# Design review: a minibinder for a polymerase nucleotidyl transferase domain

The target is a polymerase nucleotidyl transferase domain-containing protein.

Target sequence: MEDRIGKTLTLLKGRLQELLRDSLVNLVLFGSRARGDYEESSDVDVAVIVRGLSRELKDRIYREVAAIELEHAQPISLLVFSEQEFNRLRERERRIAKDILEEGVAL

Starting binder sequence: SEEEEREKKIRALSPRELHELKFYVQDIILYGDAEDLREYLKQFGLTEEEREKILEGMEKLAEESLKNGVKITYKDLKKVVEEALA

This is the structural model for those sequences.
């Protein structure tokens, strides 16, 4: 299980870095697995923060991650933010942005 | 026939598409609207009524996930689609 998750995250990082290049602001594992209080069945929570996010780019991100989930039989809880939207959530002290900033482990 | 077309639409949702659908439903929570999901659904041979039923069900699922901290499962997604197309 842990080897599968590590392999999945390595592939995810590589594919998203290739897809997004300089537009990739941050790629972060968060939630229970980042905190270390996870169970075997816990989700793998990943946040992707992207400069200049468009619908087309979001579609490509979702397609890539869906393929990874299917190929490795590893569910990923994925949140994709534009940099502007993430900054807005942070400024408003929204729970999700706080969790990502406080718990996040950069991939 | 219309019945064949409806059944074809149901069977057109591949495993990959169910994985993609999960992300678009979670996206509703992030952006507060379902416009990206609405656009995604247009690629399937669905009537407008079917798309609106799916959208309504997926919005409820996203709301429940947010409120209760409950993860969206593939079973949940399949159920919403099946009920919308019943």
């Amino acid at each position: 299980m842990e080897d599968r998750i590590g392999k999945t995250l390595t592939l995810l990082k590589g594919r998203l870095q290739e897809l997004l290049r300089d537009s990739l602001v941050n790629l972060v594992l968060f939630g229970s697995r980042a905190r270390g209080d996870y169970e075997e069945s816990s989700d793998v929570d990943v946040a992707v923060i992207v400069r200049g996010l468009s619908r087309e780019l979001k579609d490509r991100i979702y397609r890539e991650v869906a393929a990874i989930e299917l190929e490795h039989a590893q569910p990923i809880s994925l949140l994709v933010f534009s940099e502007q939207e993430f900054n807005r959530l942070r400024e408003r002290e929204r729970r999700i942005a706080k969790d990502i900033l406080e718990e996040g482990v950069a991939l | 026939s219309e019945e064949e077309e409806r059944e074809k639409k149901i069977r057109a949702l591949s495993p990959r598409e169910l994985h993609e659908l999960k992300f678009y439903v979670q996206d509703i929570i992030l952006y507060g609207d379902a416009e990206d999901l609405r656009e995604y659904l247009k690629q399937f041979g669905l009537t407008e009524e079917e798309r609106e039923k799916i959208l309504e069900g997926m919005e409820k699922l996203a709301e429940e996930s947010l409120k209760n901290g409950v993860k969206i499962t593939y079973k949940d997604l399949k159920k919403v689609v099946e009920e919308a197309l019943a």

All structures and binding effects here are predictions from model-generated interfaces, not measurements.

## Step 1: K22W and Y74F

In the starting binder, the first baseline, K22 on helix 1 forms a salt bridge with target E69 and hydrogen-bonds to the backbone of target I76. Binder Y74, on helix 4, also hydrogen-bonds to E69. From what the model says, K22W with Y74F likely diminishes binding greatly, so the baseline stays.

The variant cannot be placed reliably on the target. Removing both a positive charge and a hydroxyl beside E69 is a plausible cause, though the two effects cannot be separated.

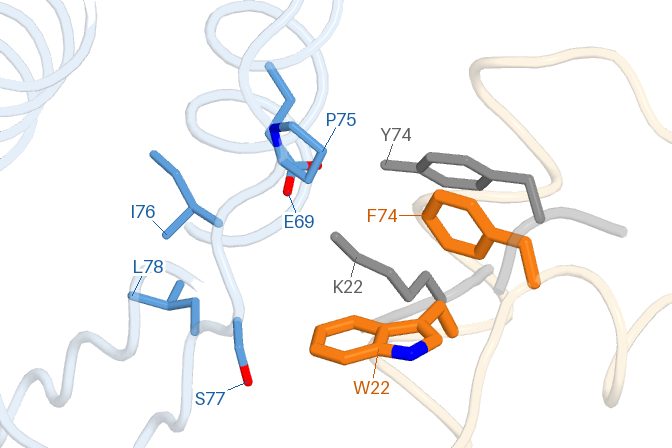
K22W and Y74F near target E69 and I76, with old side chains gray, new ones orange and target residues blue. Dashes in these pictures mark polar contacts in a single prediction; a bond that most other predictions lack is treated as absent in the text.

## Step 2: Y24F and L30E

On binder helix 1, Y24 hydrogen-bonds to target D59 and rests against target Y62, while L30 lies against target F81. If I had to sum up the prediction for Y24F with L30E in a word, it'd be worse. Neither is kept.

The binder docks differently, with F24 against target F81 and L89, and E30 in a salt bridge with target R95. Losing the hydroxyl and putting a charge on a hydrophobic contact may each disfavor the original arrangement.

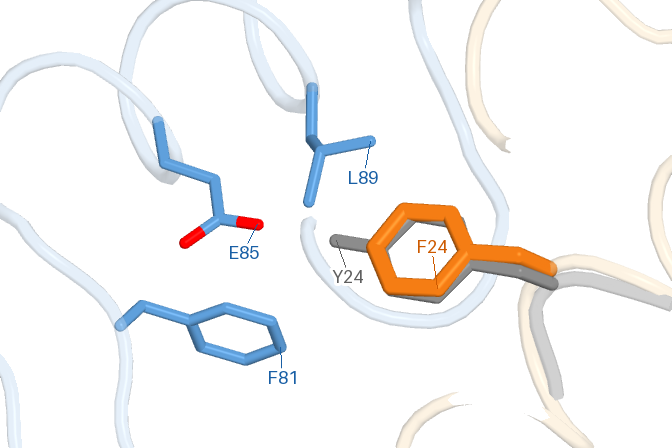
Y24F near target F81, E85 and L89, with the old binder laid onto the new pose.

## Step 3: F23I and Q26W

F23, on binder helix 1, nestles among target Y62, V65, A66, E69 and L78, while binder Q26 only grazes target S77 and L78. Modeling suggests that, upon F23I and Q26W, the binder loses much of its affinity for the target. The baseline stands.

No dependable complex emerges. A β-branched isoleucine may fill the ring's space poorly, or tryptophan may crowd the target strand.

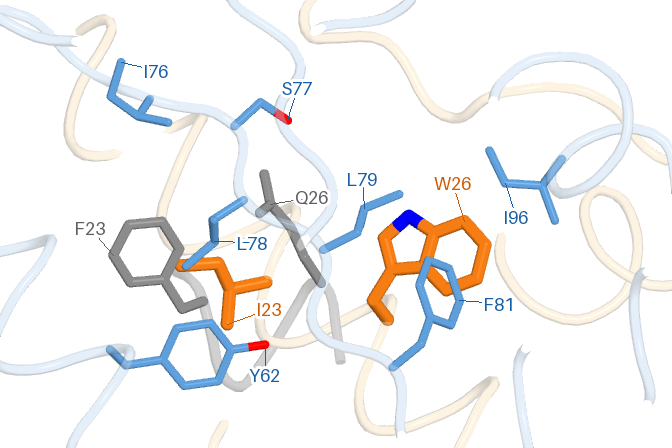
F23I and Q26W near target Y62, S77 and L78.

## Step 4: F23M

This substitution changes only binder F23, the ring between the target's helix and its strand residue L78. Computed for F23M: far weaker binding to the target. Phenylalanine stays.

Again the model finds no reliable placement. Methionine is hydrophobic but flexible, which suggests that this site needs the shape and rigidity of a ring.

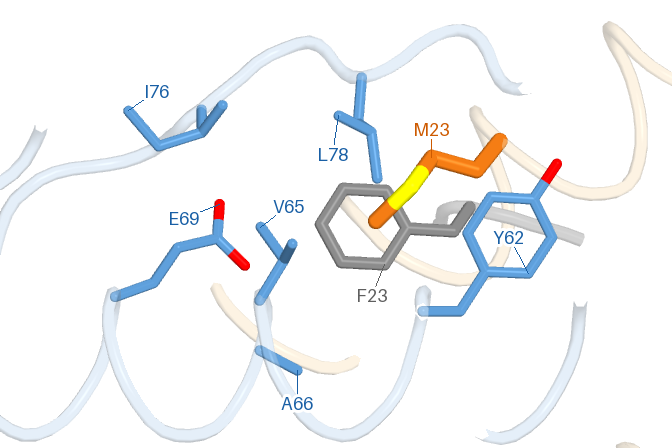
F23M among target Y62, V65, A66, E69 and L78.

## Step 5: E35W

E35, on binder helix 2, only brushes target R55. In the model, E35W appears to have essentially no effect on binding, and it is not carried forward.

W35 makes no lasting contact with the target, so the position is probably too peripheral for extra bulk to matter.

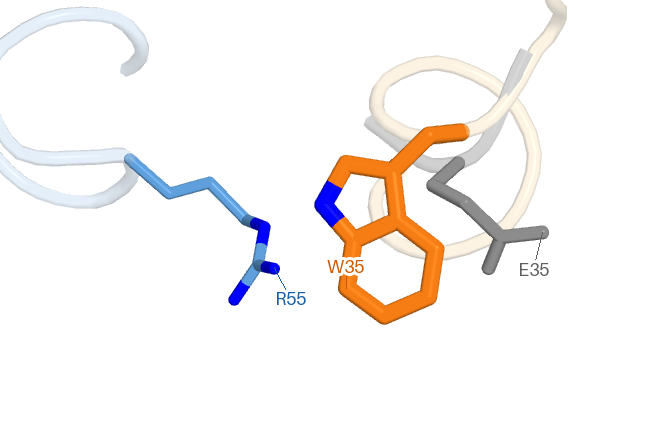
E35W near target R55.

## Step 6: K22R and K71N

Binder K22 links target E69 and the I76 backbone, and K71, in a binder loop, forms a salt bridge with target D43. From what the model says, K22R with K71N likely has little effect on binding. The baseline is unchanged.

R22 reproduces the lysine's interactions, as suits another long, positive hydrogen-bond donor. N71 hardly reaches D43, so that salt bridge seems dispensable, unless the substitutions offset each other.

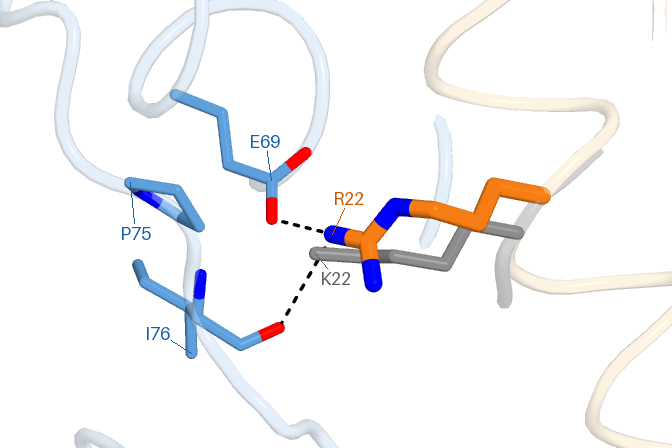
K22R near target E69, P75 and I76.

## Step 7: H19Q

H19, on binder helix 1, lies against target A66, E69 and L70 and hydrogen-bonds to E69. In a word, the prediction for H19Q is worse, and by a wide margin. Histidine stays.

Q19 keeps only the A66 contact. Binder Y74 also loses its hydrogen bond to E69, while binder E20 gains a salt bridge with target R63. The imidazole ring probably combines packing and hydrogen bonding in a way that a flexible amide cannot.

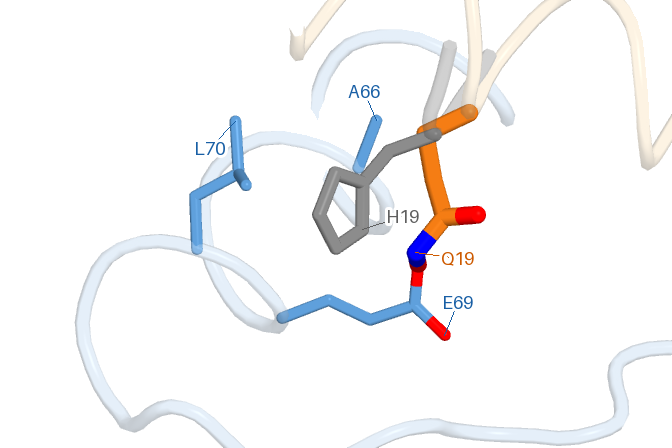
H19Q near target A66, E69 and L70.

## Step 8: F44L

F44, on binder helix 2, has no persistent contact with the target. Modeling suggests that, upon F44L, the binder gains affinity, and this variant becomes the baseline.

L44 makes no stable target contact either, but its neighbor Q43 gains a hydrogen bond to target D59. The effect is presumably indirect, with the smaller side chain perhaps letting helix 2 settle differently.

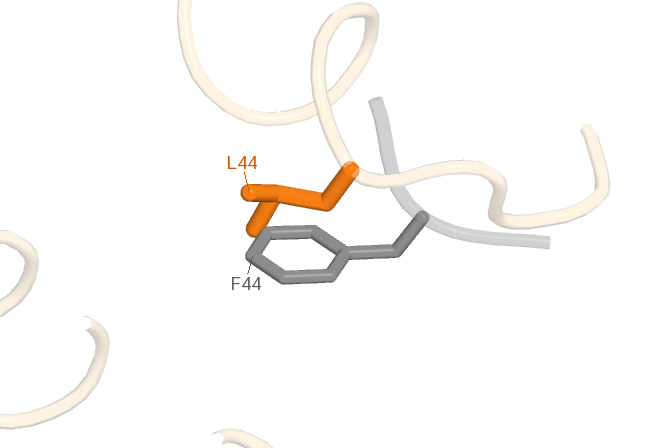
F44L, with no target residue close enough to be drawn.

## Step 9: R16E

R16, on binder helix 1, rests on target A66 and A67. Computed for R16E: essentially unaltered binding to the target. The baseline keeps arginine.

E16 lies against target L70 instead. Neither residue forms a salt bridge with the target, which may explain why reversing the charge matters little here.

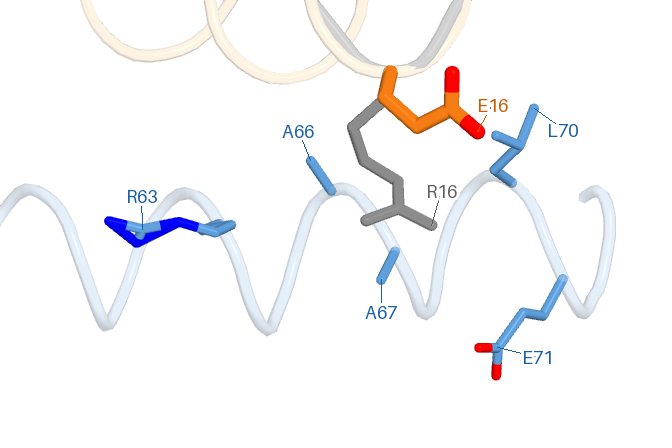
R16E near target R63, A66, A67 and L70.

## Step 10: E20N and E39S

E20, on binder helix 1, contacts target R63 and A66, and E39, on helix 2, leans on target R55. E20N with E39S appears to impair predicted binding, so both are dropped.

N20 touches target Y62, R63 and A66, and S39 still touches R55, so the contacts do not explain the loss. Weaker long-range attraction to the target's arginines is one possibility.

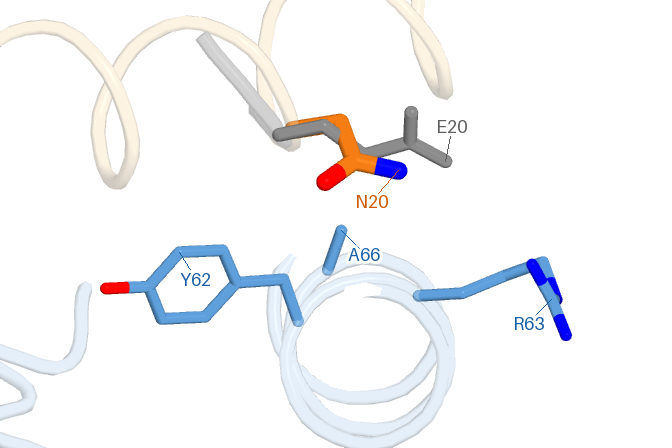
E20N near target Y62, R63 and A66.

## Step 11: Y24D and Y31F

Binder Y24 hydrogen-bonds to target D59 and contacts target Y62. Farther along helix 1, Y31 hydrogen-bonds to the target's V80 backbone and to E85, which it also lies against. From what the model says, Y24D with Y31F likely diminishes binding severely. The baseline holds.

No trustworthy pose results. Aspartate would bring a negative charge near D59 while removing a ring, and phenylalanine cannot make Y31's hydrogen bonds. Either could contribute.

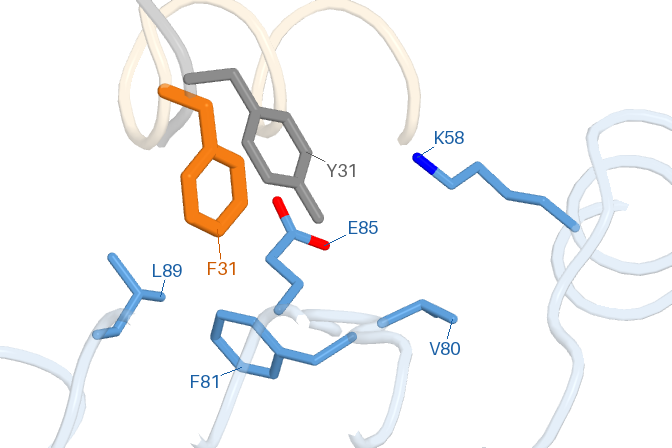
Y31F near target V80, F81 and E85, with the variant laid onto the earlier design's pose.

## Step 12: D27P

D27, on binder helix 1, forms a salt bridge with target K58, and both touches and hydrogen-bonds to target Y62. If I had to sum up the modeled effect of D27P in a word, it'd be worse. Aspartate stays.

P27 only skims Y62. Binder Y31 loses its bond to the target's V80 backbone, while binder L30 picks up target L79. Losing the carboxylate's interactions probably matters, and proline may also distort the helix.

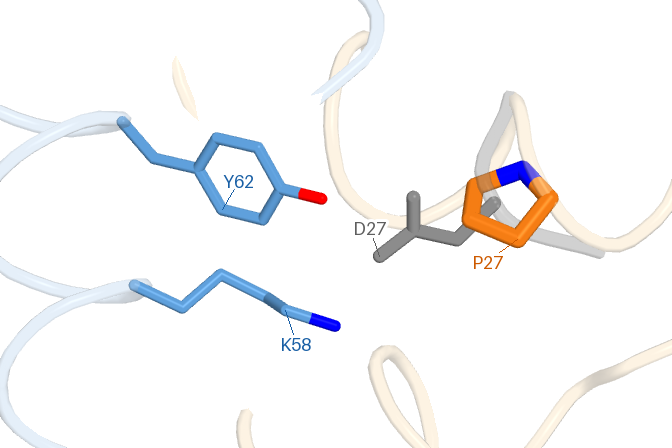
D27P near target K58 and Y62.

## Step 13: E20R and Y24V

Binder E20 sits against target R63 and A66, a helical turn from Y24, which engages target D59 and Y62. Modeling suggests that, upon E20R and Y24V, the binder loses a great deal of affinity. Neither is adopted.

The model settles on no clear complex. Arginine may be repelled by R63, and valine supplies neither tyrosine's ring nor its hydroxyl.

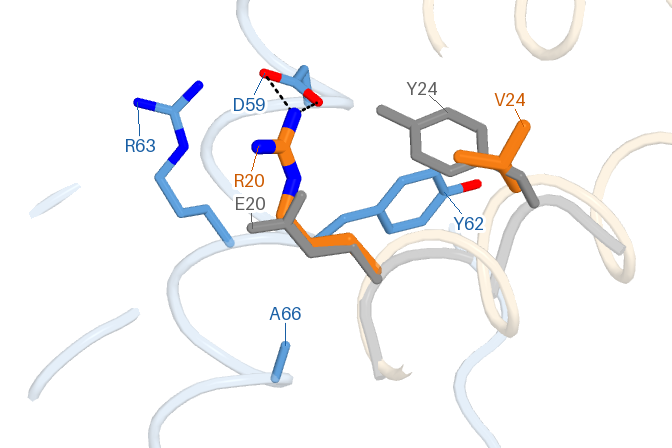
E20R and Y24V near target D59, Y62, R63 and A66.

## Step 14: E20Q and Y31H

Binder E20 touches target R63 and A66, while binder Y31 hydrogen-bonds to target E85 and the V80 backbone. Computed for E20Q with Y31H: tighter binding to the target. Both join F44L in the baseline.

Q20 hydrogen-bonds to the side chain and backbone of target D59 and lies against target Y62 and R63. H31 keeps the packing and hydrogen bond with E85 but not the V80 bond. Elsewhere, binder Q43 loses its bond to D59, and binder R16 comes close to the like charge of R63.

Glutamine can donate hydrogen bonds that glutamate cannot, and it reaches farther than asparagine. That may explain the gain, but neither substitution is tested alone.

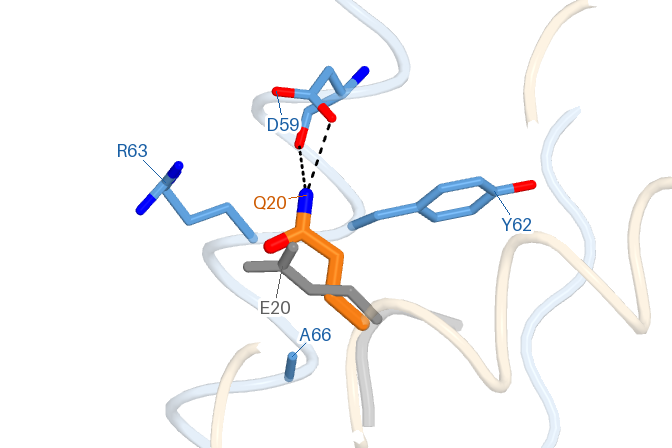
E20Q near target D59, Y62, R63 and A66.

## Step 15: D27N

Binder D27 still pairs with target K58 and hydrogen-bonds to target Y62. In the model, D27N appears to impair binding drastically, and it is not kept.

The variant has no reliable pose. Asparagine is nearly the same size but neutral, which points to the charge pairing with K58 as important. The contacts do not explain why proline, also neutral, costs less on the earlier baseline.

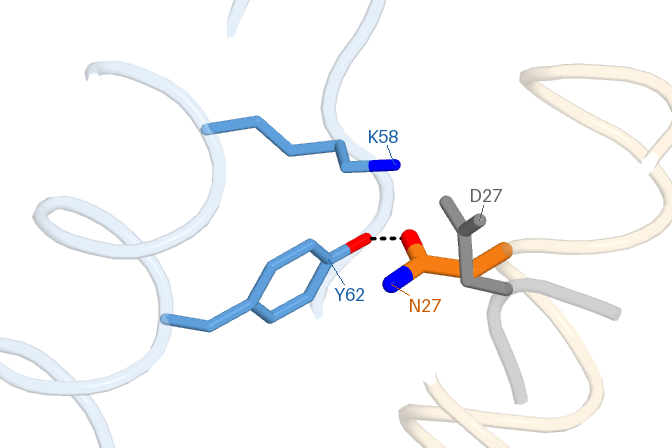
D27N near target K58 and Y62.

## Step 16: R16E and E17D

Binder R16 now touches target A66 and the similarly charged R63, while its helix 1 neighbor E17 has no consistent target contact. From what the model says, R16E with E17D likely diminishes binding. The baseline stays.

E16 rests on target A66 and A67, D17 makes no lasting contact, and binder K71 loses its packing against target D43. These shifts offer no clear explanation. Aspartate's low helix propensity is a candidate, but the neutral result for R16E alone comes from a different baseline, so E17D cannot be singled out.

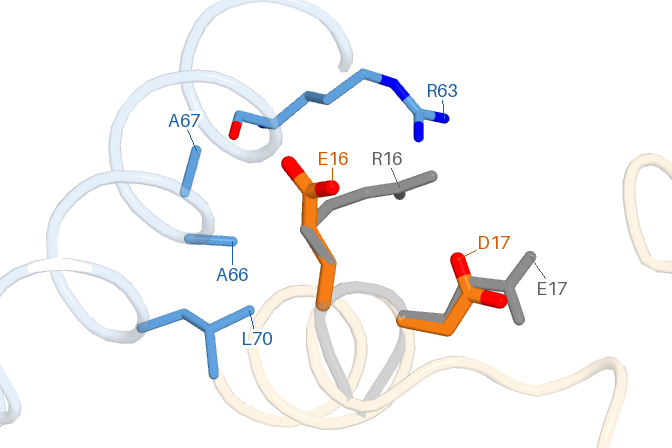
R16E and E17D near target R63, A66, A67 and L70.

## The design with E20Q, Y31H and F44L

The best design overall is the baseline from step 14. Its interface is modeled with confidence, and it is predicted to bind far better than the starting binder.

Final binder sequence: SEEEEREKKIRALSPRELHQLKFYVQDIILHGDAEDLREYLKQLGLTEEEREKILEGMEKLAEESLKNGVKITYKDLKKVVEEALA

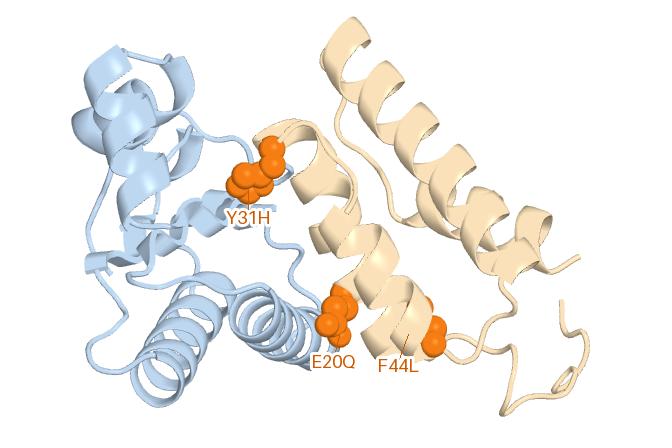
The whole final complex, with the target pale blue, the binder pale orange and the side chains at E20Q, Y31H and F44L as orange spheres.

## What this target wants from a binder

The predictions favor an interface carried by binder helix 1. Single substitutions make the strongest case for three of its residues: an aromatic F23 between target Y62, V65, A66 and L78, a negative D27 facing target K58, and H19 packing against and hydrogen-bonding to target E69.

Paired substitutions give softer evidence. They favor lysine or arginine at binder position 22 for target E69 and the I76 backbone, and tyrosine at 24 for target D59 and Y62. They also favor glutamine at 20 together with histidine at 31, which hydrogen-bond to target D59 and E85 respectively.

In the final model, binder L30 covers target L79 and F81, and binder D36, which is never varied, pairs with target R55 and K58. Away from the contact surface, leucine is favored over phenylalanine at binder position 44. Binder positions 16, 35 and 71 each tolerate a change in at least one setting, with no predicted gain.

The predictions argue against replacing the binder's rings at 19 and 23 with flexible side chains, or removing the charge at 27. More tentatively, they disfavor giving up the tyrosine at 24, placing a bulky aromatic at 22, or putting a charge at 30.